How can a small helical protein grip a surface of β-strands and loops, where aromatic and aliphatic side chains lie among polar groups that are costly to strip of water? That is the problem posed by this site on an attacin C-terminal domain-containing protein from Muscinae flies.

The target sequence is: MGLSLTTNTHGVSNLNVSISQTVGDEKFKTLAGLFANMSLEGAPFFRGVFGEIQFSGNSLGISYAHVAYNGINLQNYLRLNIFRDPYESIDLKMFHNETRFNNSFGFRRFGGNLSWTYFAGHSIGFGFSQSTALNTTAMEAIFKLNLWKSEKGNCSLDLNSNLIHFIRGPLEGHQDVMASLTISFAL

The 63-residue minibinder starts as: RRRRRRRLRVLLQIAAELLGLPPPETEAAIDEVLDEADDDEGLDDATVVRRFVAEIKRQMEAA

Computed backbone of the complex, before any changes:
């Protein structure tokens, strides 16, 4: 069971709870579970199921969730490990995200990022995304810093930062910076 | 009522996040759509989100 609390500089705070089971060995694993994510302002606004297969450092995953009061969200991703040694890794992630409110309206967002992770806790990444409903294309720089980890490794504190620059669409030429702090517990 | 407006604000903030739009860049559009929804209690969530997307597009075309 996993539990995490995140707060950010846009004034958003979220609590996430998950339960999952893993089957397989280090060369090939499958994992499936349930999750709920809730803003501290109200009832759960994401709740659903997820699954992931892991093979030789790579992973492929999917999630299906009820969003807010009557939306549906489907996410899928592929993560490829490009390089790894004891100190660092380089990974390529690609994702696709579809959200629908009834059968009459929905939107999709997709993209990818390339990330470099150092000492299994700190990373910098660069990516892009495309939102189809608004013809929006953005570039991102993503940073993660592991500030603290318990001796057993089951509790951690992480700082994340995201810079986004819009190169096409309604917000073309605009930029935004966000930072977030997450405390996580694994049981 | 004020509970409905708070609920719809959370909905539109989630929609903005799922669209990849930062909240500060969408606040004017959110407020505009919420004002419209306050005047029309018959609007469902899908229509409110659709109007939000249209409002973002409209603000860019007006620039």

All structures and outcomes here are computed, and none has been checked by experiment. Each variant makes two substitutions in the baseline, the best binder so far.

What do R7Y and K57R do, given that Arg7 in helix 1 rests on target Tyr69 and Lys57 in helix 3 has no steady partner? The modelled interaction gets stronger, and both are kept. Tyr7 meets target Pro44, Ala68 and Tyr69, hydrogen-bonding to the Tyr69 backbone. Arg57 bonds to the target's Ala133 backbone and touches Leu134. Either added contact could be responsible.

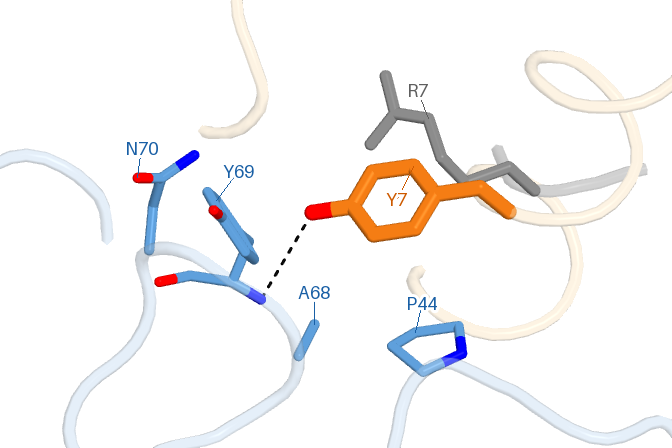
R7Y, with the old side chain gray, the new one orange, and target Pro44, Ala68, Tyr69 and Asn70 blue. The close-ups each come from a single predicted structure, whose polar contacts are dashed; the text goes by what most predictions agree on, which may be fewer bonds.

Leu18 in helix 1 contacts target Phe46, Val67, Thr99 and Phe107, while Asp45 in helix 3 hydrogen-bonds to target Asn70. How do L18A and D45Y fare? They come out behind in the prediction. The binder shifts, Ala18 retains only Phe107, and Tyr45 lies against target Phe105. A poorly filled hydrophobic patch and the lost hydrogen bond are both plausible causes.

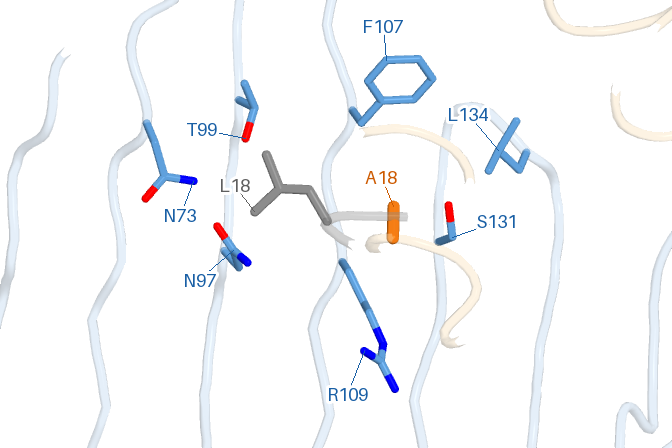
L18A near target Thr99, Phe107 and Leu134.

What if V10K replaces a helix 1 valine touching target Ala43 and Pro44, while R57K restores lysine beside target Ala133 and Leu134? Predicted binding is about the same, so the baseline stays. Lys10 hydrogen-bonds to target Ser39 and touches Phe45, and Lys57 keeps arginine's contacts, suggesting an even trade.

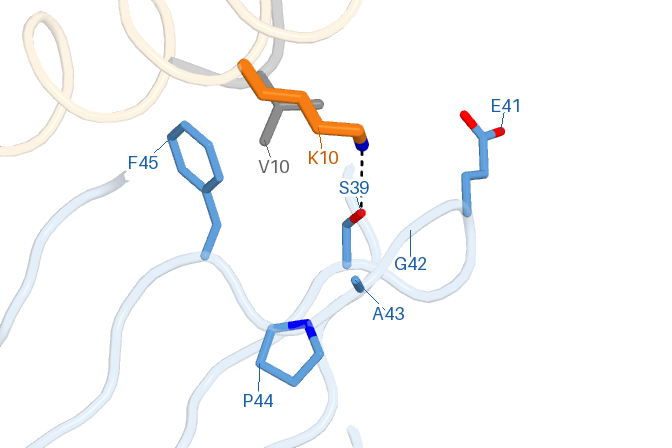
V10K among target Ser39, Ala43, Pro44 and Phe45.

Binder Tyr7 sits against target Pro44, Ala68 and Tyr69, and Ala46 in helix 3 against target Phe101. What follows from Y7N and A46E? The pair is expected to reduce affinity. Asn7 touches only Tyr69, without the backbone bond, and Glu46 meets target Phe105. Losing the ring's broad surface may hurt, as may placing a charge against a phenylalanine.

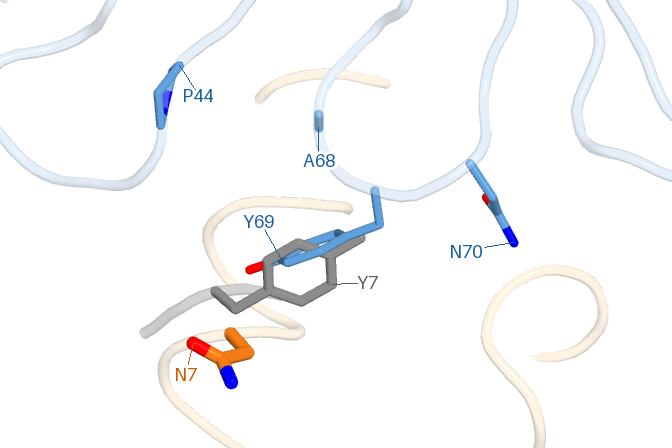
Y7N beside target Pro44, Ala68 and Tyr69.

How about P24I and D44P, where Pro24 in helix 2 leans on target His10 and the binder's loop residue Asp44 grazes target Asn102? The modelled interaction gets weaker. Ile24 only brushes target Asp176, and Pro44 finds no lasting partner. Little replaces the lost contacts, and moving a proline may also disturb the backbone.

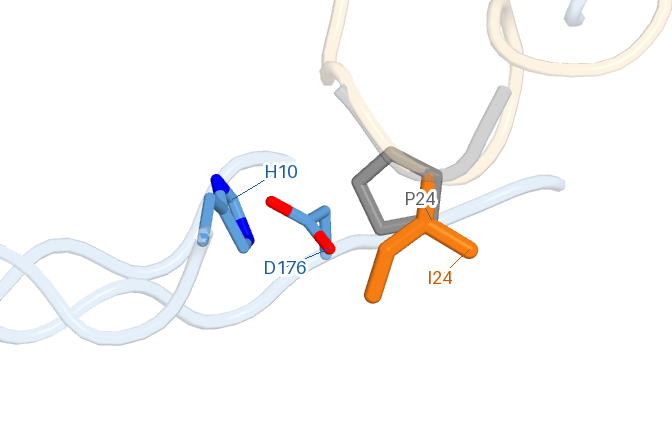
P24I with target His10 and Asp176.

What happens with V10R, at the valine touching target Ala43 and Pro44, plus R57K beside target Ala133 and Leu134? The prediction hardly moves, and neither is retained. Arg10 skims target Ser39, Gly42 and Ala43, while Lys57 preserves the existing contacts. Valine's packing against this loop appears dispensable.

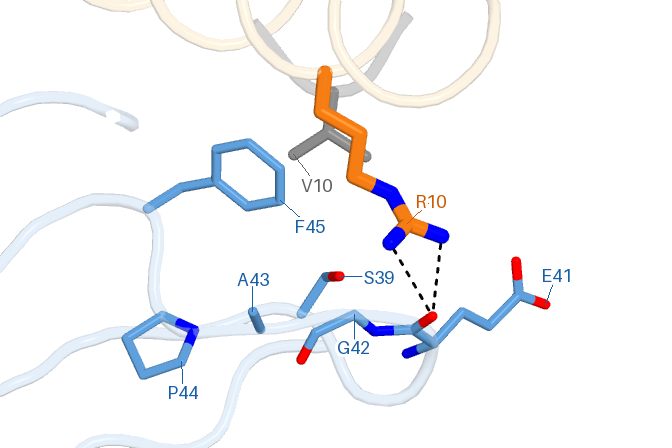
V10R near target Ser39, Gly42 and Ala43.

Leu19 in helix 1 touches target Phe107, and binder Arg57 engages target Ala133 and Leu134. Where do L19V and R57M leave the design? It falls far behind in the prediction. No reliable bound arrangement emerges, so contacts cannot explain why. One possibility is that β-branched valine suits the helix poorly.

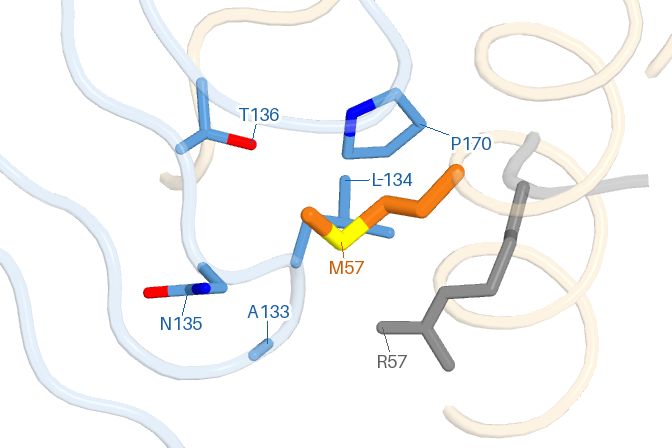
R57M near target Ala133, Leu134 and Pro170, with the variant laid onto the baseline's pose.

What of D45S and R50N in helix 3, where Asp45 bonds to target Asn70 and Arg50 lies against target Phe105? They are predicted to weaken binding. The binder's placement is uncertain, so it is only a guess that the shorter side chains fail to reach those partners.

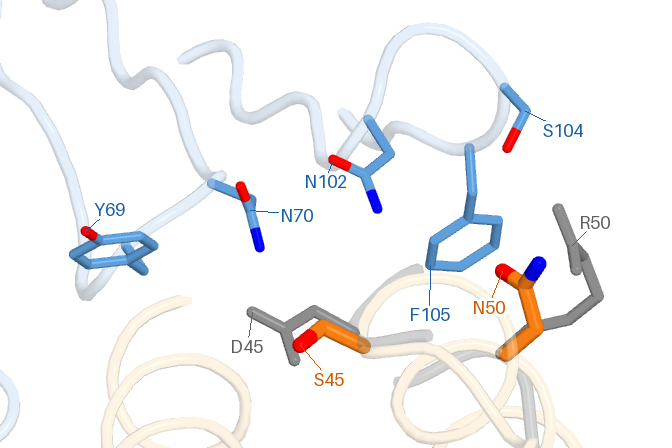
D45S and R50N near target Asn70 and Phe105, with the variant laid onto the baseline's pose.

Leu11 in helix 1 rests on target Phe101. How does L11H perform with D45Y, which replaces the aspartate bonded to target Asn70? Expected affinity drops. This variant also lacks a dependable pose. A more polar neighbour for Phe101 could be costly, though every variant so far that removes Asp45 has fallen behind.

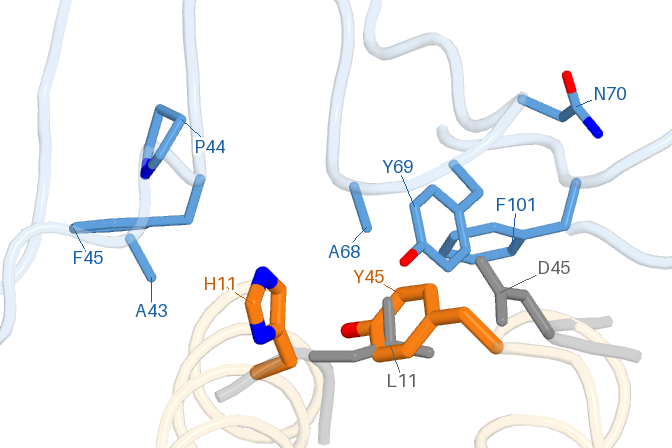
L11H and D45Y among target Tyr69, Asn70 and Phe101.

In helix 2, Pro24 touches target His10, while Glu25 contacts target Leu171 and His174 near the like-charged Asp176. What do P24S and E25L bring? They are predicted to strengthen binding and join the baseline. Ser24 hydrogen-bonds to Asp176, Leu25 settles against target Phe166 and His174, and binder Pro22 and Pro23 gain target Ile164 and Met178, respectively. Relief of repulsion may help, but earlier variants lost that charge pairing without benefit, so the new contacts probably matter.

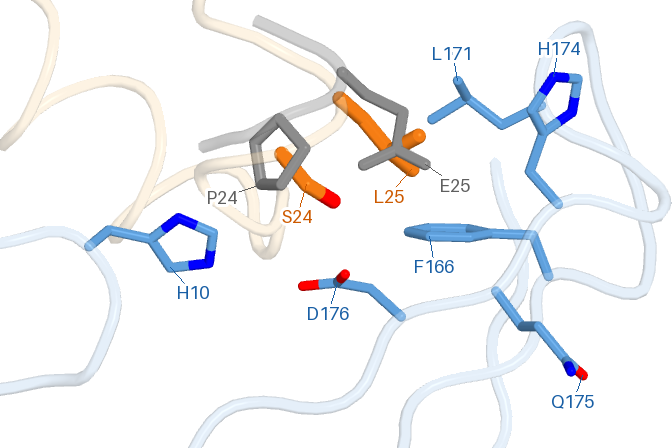
P24S and E25L with target His10, Phe166, His174 and Asp176.

Gln13 in helix 1 has no steady target partner, whereas binder Arg57 bonds to target Ala133 and touches Leu134. How do Q13G and R57L compare? They finish about level in the prediction, leaving the baseline unchanged. Leu57 contacts target Leu134 and Pro170, so nonpolar packing may compensate for the hydrogen bond.

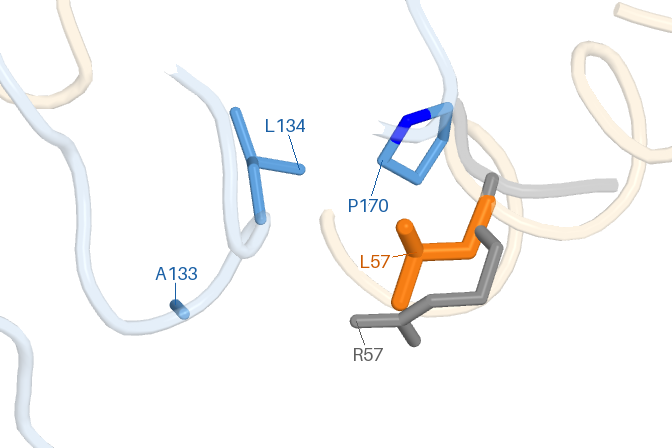
R57L beside target Ala133, Leu134 and Pro170.

What results from P23Y and V53Y, when Pro23 in helix 2 touches target His10 and Met178, and Val53 in helix 3 touches target Phe105, Ala133 and Leu134? The modelled interaction gets much weaker. Tyr23 meets target His10 and Val12, while Tyr53 keeps only Leu134. Contacts also disappear in helix 1, suggesting that one or both rings are too bulky to seat properly.

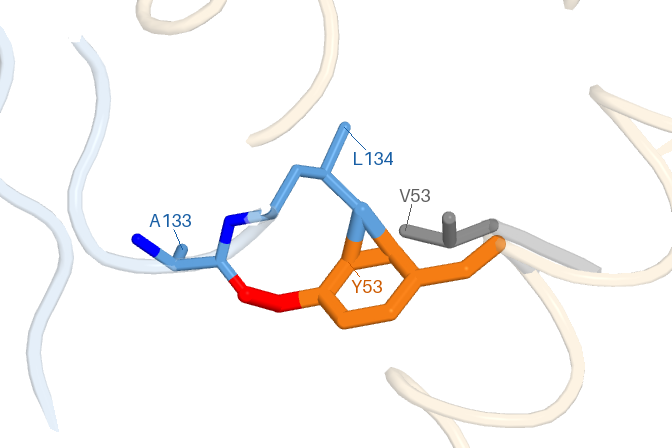
V53Y near target Ala133 and Leu134, with the old binder laid onto the new pose.

Arg6 in helix 1 grazes target Glu41, and binder Leu25 lies on target Phe166 and His174. What is the effect of R6L and L25V? Expected affinity is essentially unchanged, and the baseline stands. Leu6 still only brushes Glu41, while Val25 exchanges Phe166 for target Leu171. This patch seems to accept either aliphatic side chain.

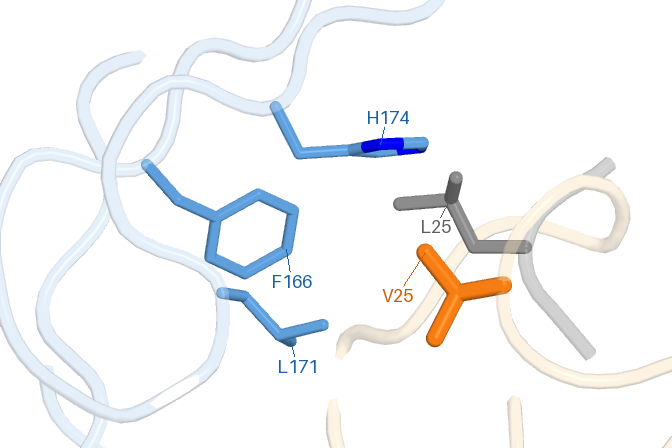
L25V among target Phe166, Leu171 and His174.

Binder Val10 now touches target Ser39 and Phe45, and binder Leu19 touches target Phe107. How do V10Q and L19A turn out? The variant comes out far ahead in the prediction and becomes the baseline. Gln10 keeps Phe45, while Ala19 keeps Phe107 and bonds through its backbone to target Ser131. Binder Ala15 gains target Phe101, and binder Asp44 and Asp45 engage target Asn102, although the bond from Arg57 to target Ala133 disappears. Alanine may let the helix sit closer, but neither substitution is tested alone.

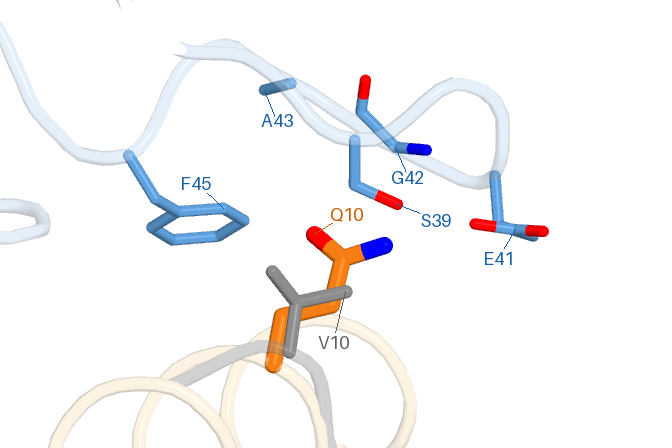
V10Q near target Ser39 and Phe45.

What comes of Q10L and A46F, given that Gln10 touches target Phe45, while Ala46 contacts target Phe101 and Asn102 and bonds to the latter through its backbone? Predicted binding weakens sharply. In a shifted pose, Leu10 meets target Pro44, Ala68, Tyr69 and Phe101, Phe46 meets target Ser104 and Phe105, and binder Tyr7 loses its hydrogen bond. The new hydrophobic groups may displace the binder from a better fit.

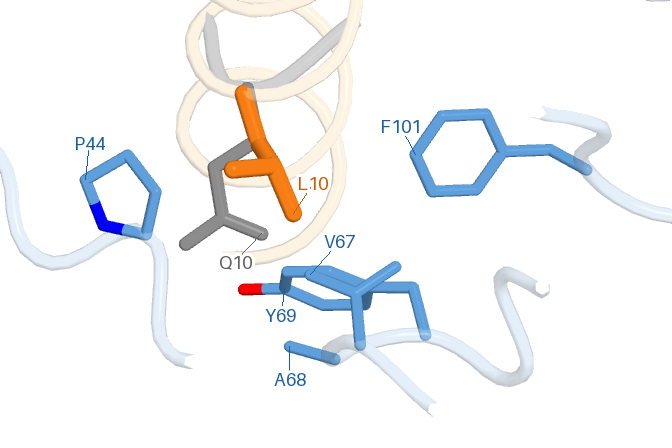
Q10L near target Pro44, Tyr69 and Phe101, with the old binder laid onto the new pose.

Ala15 in helix 1 touches target Phe101, and binder Pro23 touches target His10. What do A15M and P23S change? They are expected to reduce affinity. Met15 retains Phe101 and Ser23 bonds to target Asp176, but the binder moves and its Tyr7 leaves target Ala68 and Tyr69. Added bulk or lost proline rigidity may drive a shift that new contacts, including a salt bridge from binder Arg6 to target Glu41, do not repay.

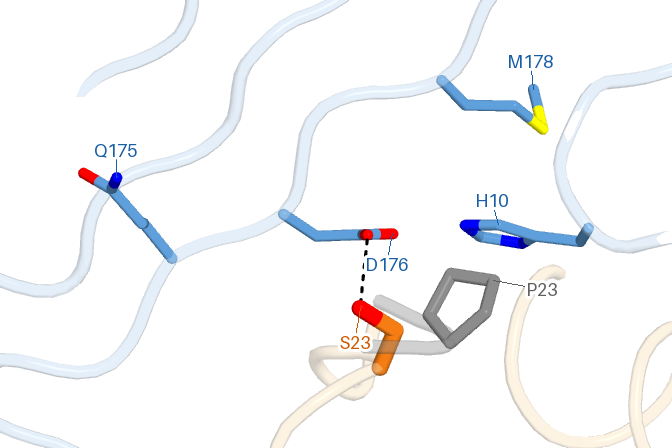
P23S with target His10, Asp176 and Met178.

The best design overall carries R7Y, V10Q, L19A, P24S, E25L and K57R. It comes out far ahead of the start in the prediction, with a confidently modelled interface.

Its sequence is: RRRRRRYLRQLLQIAAELAGLPPSLTEAAIDEVLDEADDDEGLDDATVVRRFVAEIRRQMEAA

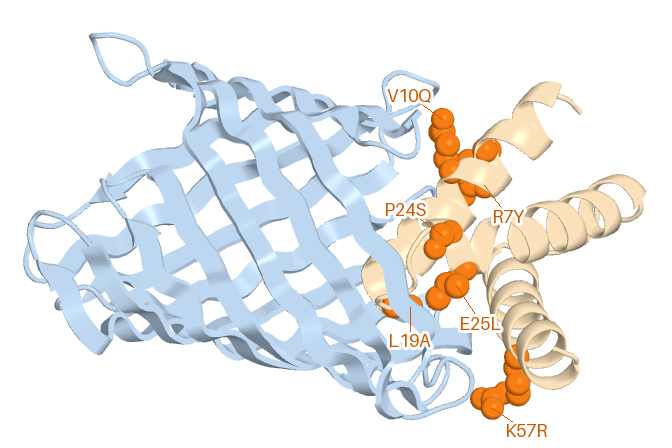
The final complex, with the target pale blue, the binder pale orange, and side chains that differ from the start as orange spheres.

The predictions favor broad nonpolar coverage supported by a few hydrogen bonds, though paired substitutions make each positional preference an inference. In helix 1, that means tyrosine at 7 for target Ala68 and Tyr69, aliphatic side chains at 11, 14 and 18 for target Phe101, Phe45 and Phe107, and glutamine at 10 paired with alanine at 19. Helix 2 does best with proline at 23, a small hydrogen-bond donor at 24 for target Asp176, and leucine or valine at 25 near target His174.

In helix 3, the models favor aspartate at 45 for target Asn70, with binder Val49, Arg50 and Val53 covering target Phe105. Position 57 accepts arginine, lysine or leucine against target Leu134. The changes to avoid are added bulk at binder positions 15, 23, 46 and 53 and trimming of binder Tyr7 or Leu18, all of which appear only in variants with weaker predicted binding.